The binder covered a surface of an AD domain-containing protein from Strongyloides that was built largely from β-strands, with loops and short stretches of helix at its margins. Hydrophobic side chains lay there among acidic and polar ones, beside a strand edge open to backbone hydrogen bonding.

The target sequence was: MDVNKIIELITIPVEIELENKTKVVGNVFSIDPETFNVIVAVFKNEDEIESIEFIPKMTIIEFKVLNKDDILEYPKACFKNKEFVNNLFEKLLPKKSSTKKFCKTDVIERQKELLKFLEVKKIQQVKVDPDSQAILIAKNFCINPPYEVDDIVCSMPHILKRMKSVLEPFYQSH

The starting minibinder, of 79 residues, was: MAEPAARRAEELLEEFLALAERVFEREDPPRAERSLREFLEIARAAGGDGSIRFDFHFPSSVSPEEVRELRELFDELTR

In silico complex, binder last:
Amino acid sequence: MDVNKIIELITIPVEIELENKTKVVGNVFSIDPETFNVIVAVFKNEDEIESIEFIPKMTIIEFKVLNKDDILEYPKACFKNKEFVNNLFEKLLPKKSSTKKFCKTDVIERQKELLKFLEVKKIQQVKVDPDSQAILIAKNFCINPPYEVDDIVCSMPHILKRMKSVLEPFYQSH
Amino acid sequence: MAEPAARRAEELLEEFLALAERVFEREDPPRAERSLREFLEIARAAGGDGSIRFDFHFPSSVSPEEVRELRELFDELTR
Repeated sequence: MDVNKIIELITIPVEIELENKTKVVGNVFSIDPETFNVIVAVFKNEDEIESIEFIPKMTIIEFKVLNKDDILEYPKACFKNKEFVNNLFEKLLPKKSSTKKFCKTDVIERQKELLKFLEVKKIQQVKVDPDSQAILIAKNFCINPPYEVDDIVCSMPHILKRMKSVLEPFYQSH
Repeated sequence: MAEPAARRAEELLEEFLALAERVFEREDPPRAERSLREFLEIARAAGGDGSIRFDFHFPSSVSPEEVRELRELFDELTR
């Protein structure tokens, strides 16, 4: 499973079959890009999470993404609005902020280095917005100048945390 | 002797991570630490009201004693 798929799966309803033949049905909270360990939220109703479950990759036999065609066979709570699920998940995450200032030449060089890093990691759907110079990844993820960890913007804060994990080696070396 | 609560919490965390890595048979270097820390952070952020259950799914090779030890450490870290 590649990093681009991992980002897109956050908040998505899934059915996970385990080696003991039990099944977990819920919404993806996160997937670790190195281990592929999954954290999933299981809802008891529209507004309440019943459990949050840690599922090691080695226990997973099958991972099935659920869609609207599955709604009659699975709990309706799984098919919530993506932004609603994100808001619930965001309440569970700590907040952070930090800002550094850079001159223009440092920012240009940092952009080039970050784009090269993304290419090495084989992350697809990377574009640079010509007006803002932001690095755009897929539909939902954006890294604004000067491309620090706090300049990462995602409409889905949970995806933000996961992508920060992917980018961590870049920020460790820069 | 009196120890700061932060030092005791750090020691419990290290014990939890070490046990969890052994339970999940991770390669060197430890690869599961980030996901385990994330899971612990979620549990701490959910607070102490106990309305959300936090479960681990274990490989079949893990003994009931190891399951119990890990749950005890997790519970202590999230009190």

All structures and binding outcomes described here came from computation, not experiment. At the outset, the binder's second helix lay across the target's sheet, and its strand paired with target residues E50 to F54. Each design carried substitutions in the binder and was compared with the incumbent, the best design up to that point.

The first design changed F to Y at positions 24 and 58. Binder F24 had rested on target F54 and P56, while F58 only grazed target E19 and T59. When the tyrosines were put in, predicted affinity held, and the starting design remained the incumbent. Both kept the old contacts, suggesting that the added hydroxyls were accommodated but contributed little.

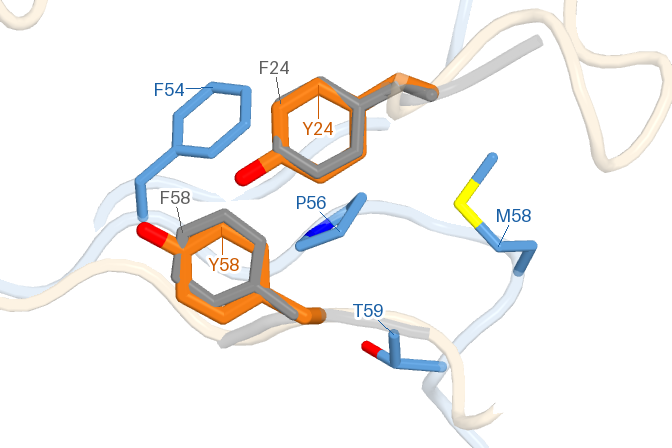
F to Y at positions 24 and 58 near target F54, P56, M58 and T59, with old side chains gray, new ones orange and target residues blue. These views use one predicted model apiece and draw its polar contacts as dashes; the description keeps to bonds found in a majority of the models.

Next came A to W at position 46, which had brushed target L92, and D to N at position 55, which paired with the target's strand but lay near the like-charged target E53. Once these were made, the binder was predicted to grip about as tightly as the incumbent, which stayed. W46 met target K91 and L92 and hydrogen-bonded to the L92 backbone, while N55 hydrogen-bonded to target E53. These apparently favorable contacts did not explain the lack of gain.

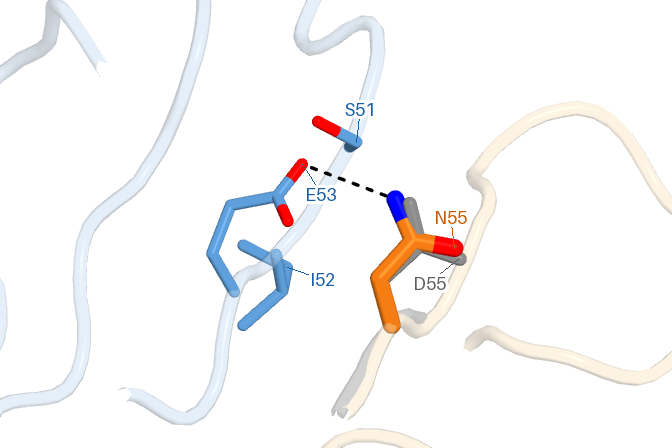
D to N at position 55, with target S51, I52 and E53.

The third design combined E to Q at position 38 with A to Q at position 45. Binder E38 had hydrogen-bonded to target S30 and leaned on target I39; A45 had scarcely reached target L92. Predicted affinity turned out unchanged, and neither was kept. Q38 preserved both interactions, so the charge seemed dispensable, and Q45 settled against target L92 without evident benefit.

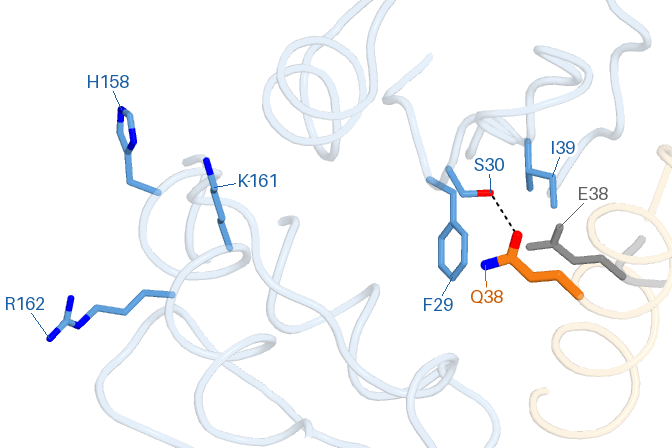
E to Q at position 38, with target F29, S30 and I39.

Another design placed R to F at position 26, which had no stable target contact, alongside E to L at position 38, the partner of target S30 and I39. With these in place, predicted affinity rose, and this design became the incumbent. F26 reached target F54, L38 traded the hydrogen bond for contact with target I39 and P94, and binder R31 gained a salt bridge to target E34. Better cover of hydrophobic surface probably helped, although neither substitution could be credited alone.

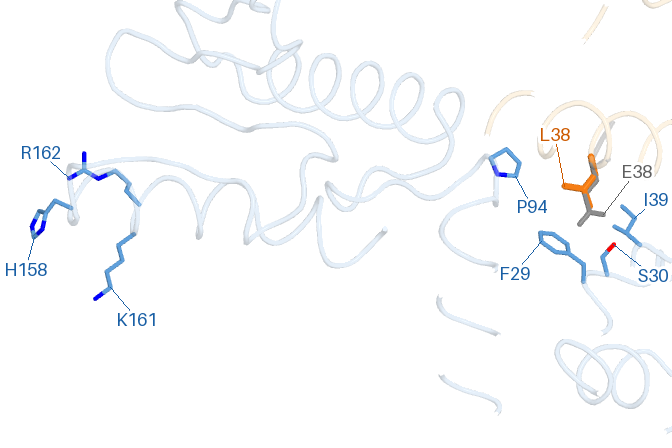
E to L at position 38, with target S30, I39 and P94.

E to Q at position 41, which lay against target P94, was then paired with I to V at position 42, which touched target F29, I39 and L92. The modelled grip was about as tight as the incumbent's, and the pair was dropped. Q41 stayed on target P94, and V42 lost target I39 but kept the other two. A smaller aliphatic side chain apparently sufficed.

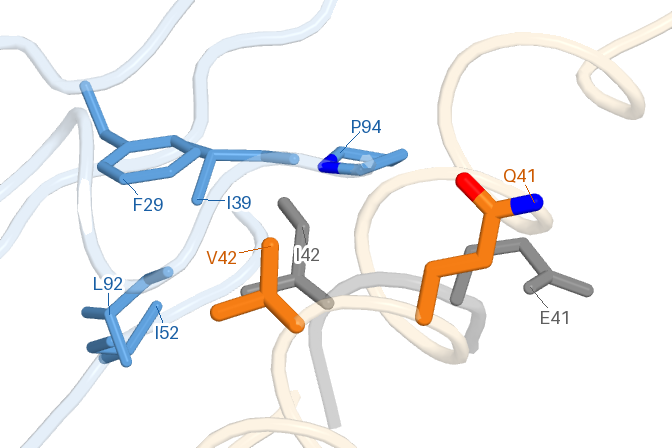
I to V at position 42 and E to Q at position 41, with target F29, I39, L92 and P94.

The sixth design introduced R to D at position 34 and I to E at position 42. Binder R34 had formed salt bridges with target D32 and E34, and I42 had occupied the hydrophobic patch around target F29. Predicted affinity turned out far lower, so the incumbent stood. D34 exchanged both bridges for one to target R162, and E42 retained only target F29. Reversing a complementary charge and placing a carboxylate on nonpolar surface could each have been costly.

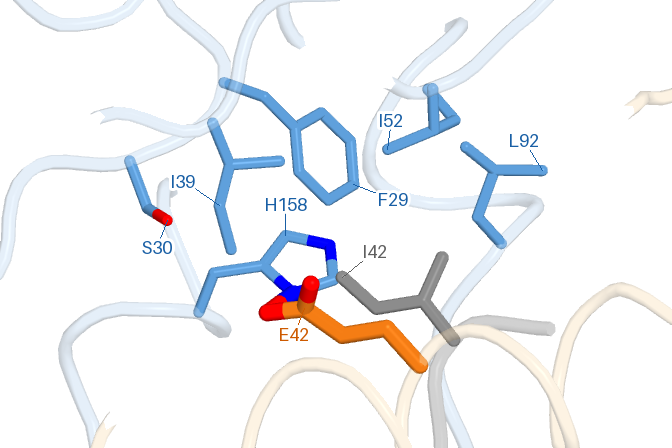
I to E at position 42, with target F29, I39, I52 and L92.

F to N at position 39 was tried with F to M at position 56. Binder F39 had spanned target I39, I52, E53 and F54, whereas F56 touched only target F54. When these went in, predicted affinity fell steeply, and both were rejected. N39 lost target I52 and E53, while M56 kept its predecessor's contact. Removing a large ring from the middle of the interface was the likelier cause, though it was not tested separately.

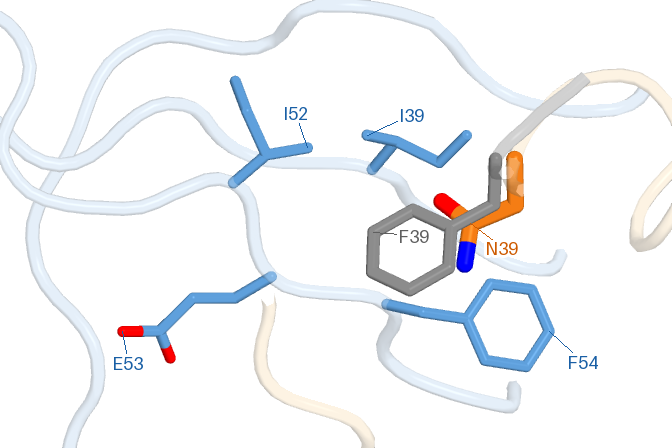
F to N at position 39, with target I39, I52, E53 and F54.

The following design made D to K at position 55, beside target E53, and P to T at position 59, which had rested on target M58 and T59. The binder was expected to hold about as tightly as the incumbent, which was retained. K55 formed a salt bridge with target E53, and binder T59 met target E19 and M58. Since D, N and K all preserved the strand pairing, the backbone at position 55 probably mattered more than the charge.

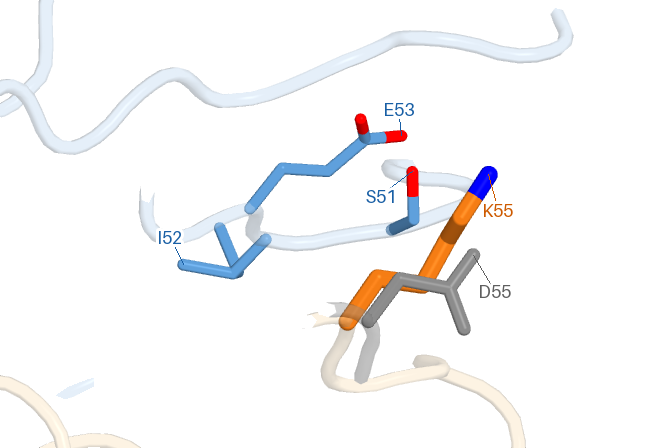
D to K at position 55, with target S51, I52 and E53.

E to M at position 41, next to target P94, accompanied H to I at position 57. The histidine had touched target L18, V24 and I55 and hydrogen-bonded to target E53. Computed affinity turned out much the same, and neither was adopted. M41 still met target P94. I57 lost target V24 and E53 but gained target T59 and kept its backbone bond to target F54, so the histidine's polar contact appeared replaceable.

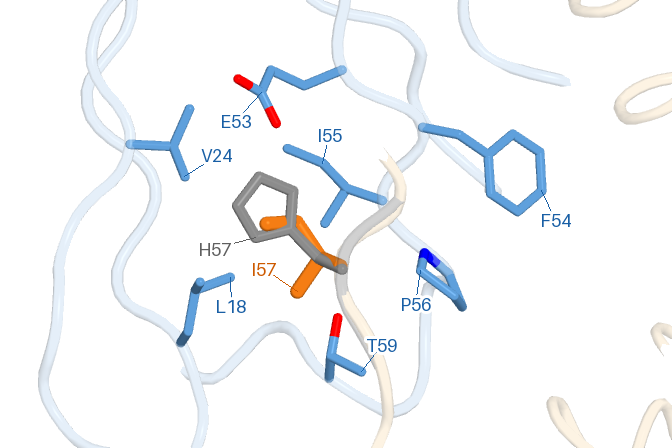
H to I at position 57, the old binder laid onto the new pose, with target L18, V24, E53, I55 and T59.

The tenth design joined S to L at position 35, which had hydrogen-bonded to target N37, with A to N at position 46, barely within reach of target L92. When these were introduced, predicted affinity increased, giving a new incumbent. L35 nestled among target N37, V38, I39 and F54, and N46 hydrogen-bonded to the backbone of target L92. The leucine plausibly filled space that serine had left open. Either could have contributed, although W46 had earlier bonded to the same backbone without a net gain.

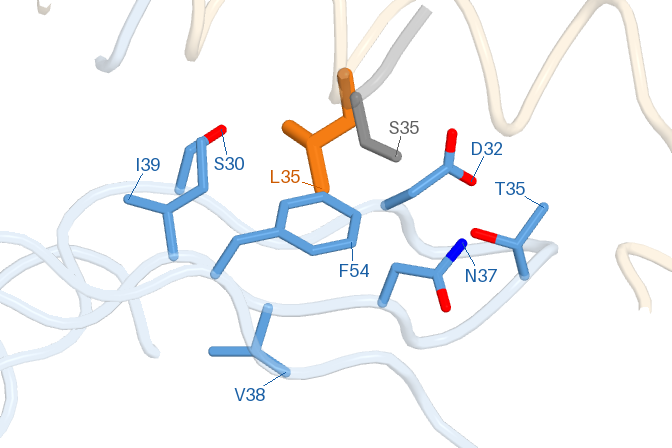
S to L at position 35, with target N37, V38, I39 and F54.

F to L at position 24, over target F54 and P56, was combined with I to W at position 42, which by then touched only target F29. The modelled binder gripped more loosely than the incumbent and was set aside. L24 left both partners for target M58, while W42 added target L93 and P94. The lost aromatic contact, or an indole too bulky for its site, may have outweighed those additions.

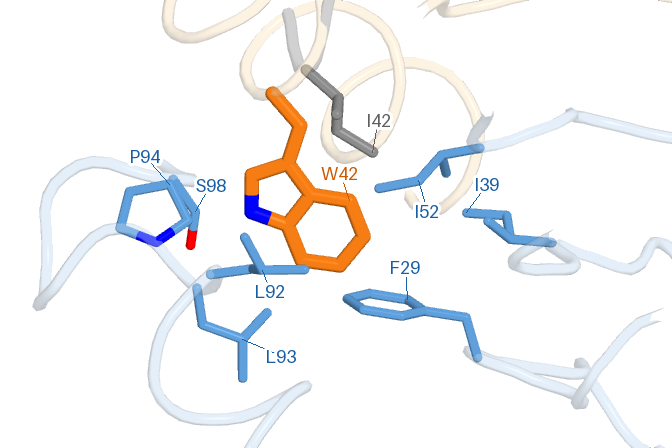
I to W at position 42, with target F29, L93 and P94.

Next were A to P at position 32, which skimmed target T35 and N37, and N to S at position 46, the hydrogen-bond partner of target L92. Predicted affinity turned out lower, and the incumbent remained. P32 only grazed target T35, and S46 made no lasting contact. Serine was probably too short to reach the target's backbone, and proline may also have disturbed the helix.

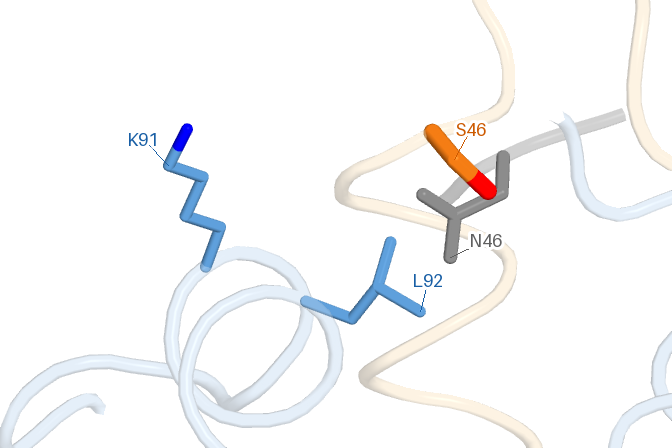
N to S at position 46, with target K91 and L92.

A further design changed F to N at positions 24 and 58, the former resting on target F54 and P56 and the latter hardly touching target E19 and T59. With both in the binder, predicted affinity dropped sharply, and the design was discarded. No reliable pose emerged, so new contacts could not be assigned. Because tyrosines had been tolerated, the rings seemed important, whether for the interface or for the binder's own fold.

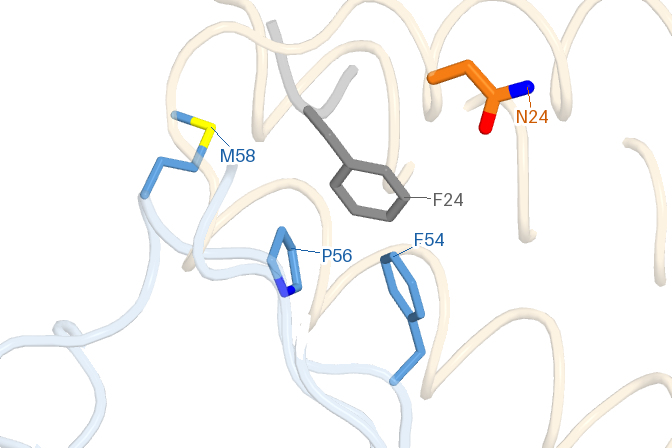
F to N at position 24, the variant laid onto the earlier design's pose, with target F54, P56 and M58.

L to E at position 38, now only brushing target S30 and L93, came with F to W at position 56, which lay on target F54. The binder was predicted to grip less tightly than the incumbent, which stayed. E38 regained its hydrogen bond to target S30 and W56 kept the old contact, but binder F24 and F26 both lost target F54. The larger ring may have displaced them, though restoring the glutamate could also have hurt.

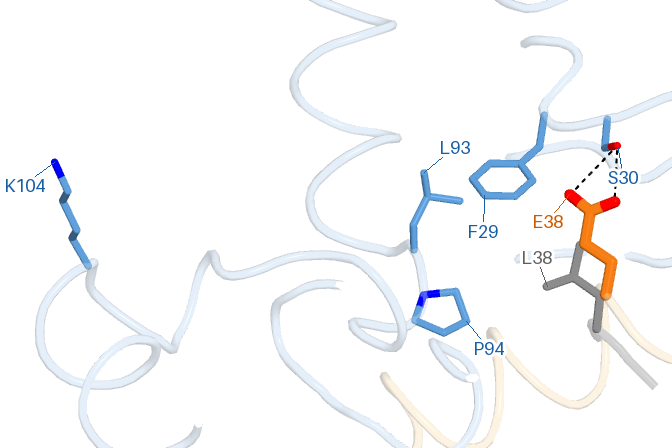
L to E at position 38, with target S30, L93 and P94.

I to L at position 52, against target I49, S51 and I52, was paired with S to E at position 60, whose backbone bonded to target E19. Predicted affinity came out unchanged, and neither was carried forward. Binder L52 kept all three contacts. E60 added a hydrogen bond to the backbone of target N20, perhaps offset by repulsion from target E19.

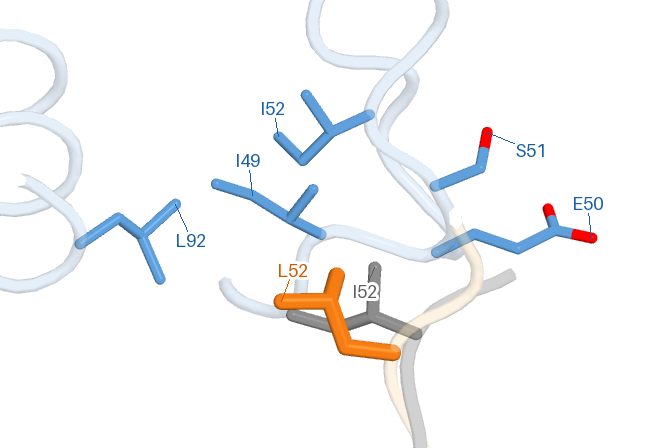
I to L at position 52, with target I49, S51 and I52.

D to R at position 28, near the like-charged target E34, was made together with F to Y at position 54, which touched target I52. When these were put in, predicted affinity declined, and the incumbent was kept. R28 found no stable partner, Y54 stayed on target I52, and binder F26 lost target F54. The contacts offered no clear cause, though a partly buried hydroxyl might have been unfavorable.

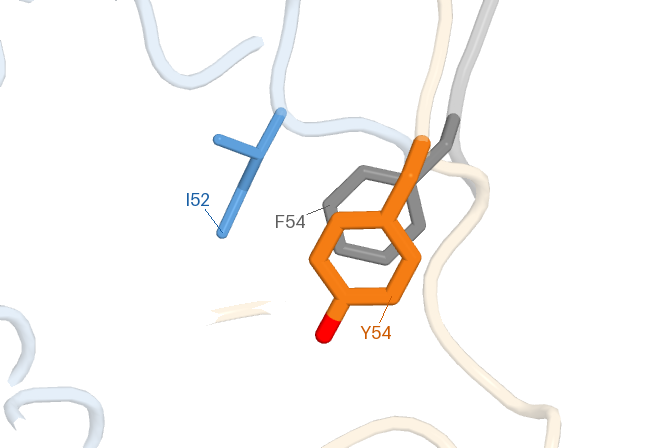
F to Y at position 54, with target I52.

G to R at position 47, a loop residue without steady target contact, was combined with I to L at position 52, beside target I49, S51 and I52. The binder was predicted to grip more tightly than the incumbent, and replaced it. R47 still made no stable contact and binder L52 lost target I52, while binder A45 gained target P94 and H57 gained target V24. The leucine had brought no gain in its earlier pairing, which hinted at an indirect effect of the arginine, but the contacts did not explain the improvement.

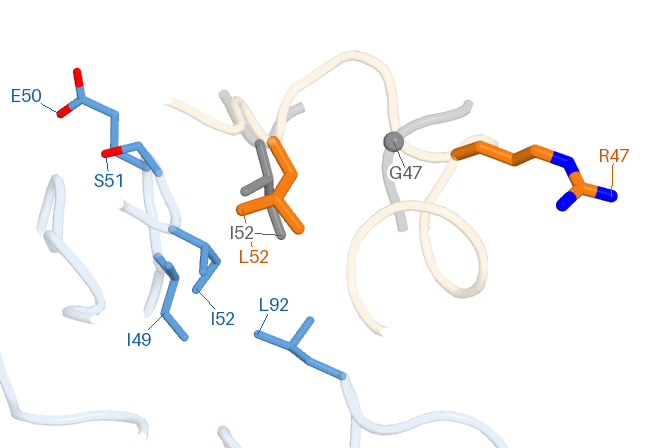
I to L at position 52 and G to R at position 47, with target I49, S51 and I52.

This design was the best overall, with a confidently modelled interface and far stronger predicted binding than the start. It carried F26, L35, L38, N46, R47 and L52, and its sequence was: MAEPAARRAEELLEEFLALAERVFEFEDPPRAERLLRLFLEIARANRGDGSLRFDFHFPSSVSPEEVRELRELFDELTR

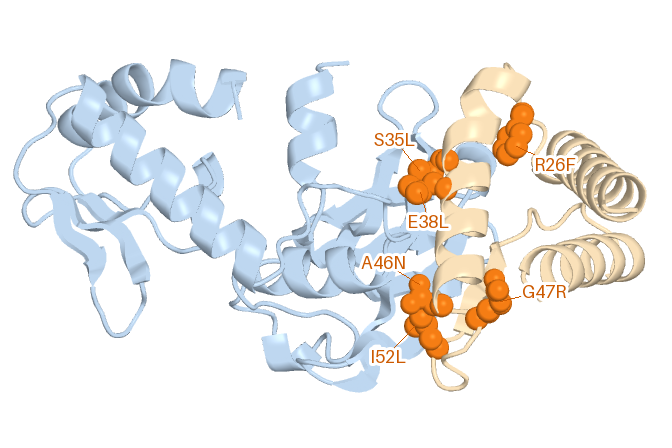
The final complex, with the target pale blue, the binder pale orange and side chains differing from the start as orange spheres.

Taken together, the predictions favored hydrophobic cover of target F29, I39, I52 and F54, anchored by strand pairing through binder positions 53, 55 and 57. On the binder, they favored aromatic rings at 24 and 39, leucine at 35 and 38, and a modest aliphatic side chain at 42. Around that core, they favored R34 facing target D32 and E34, and N46 reaching the backbone of target L92. Positions 41, 55 and 57 tolerated varied side chains, and extra polar contacts there or at 60 brought no predicted gain. Because substitutions came in pairs, these assignments remained inferences. The features to avoid, by the same predictions, were small polar residues in place of the interface rings, acids at 34 or 42, and possibly tryptophan at 42 or 56.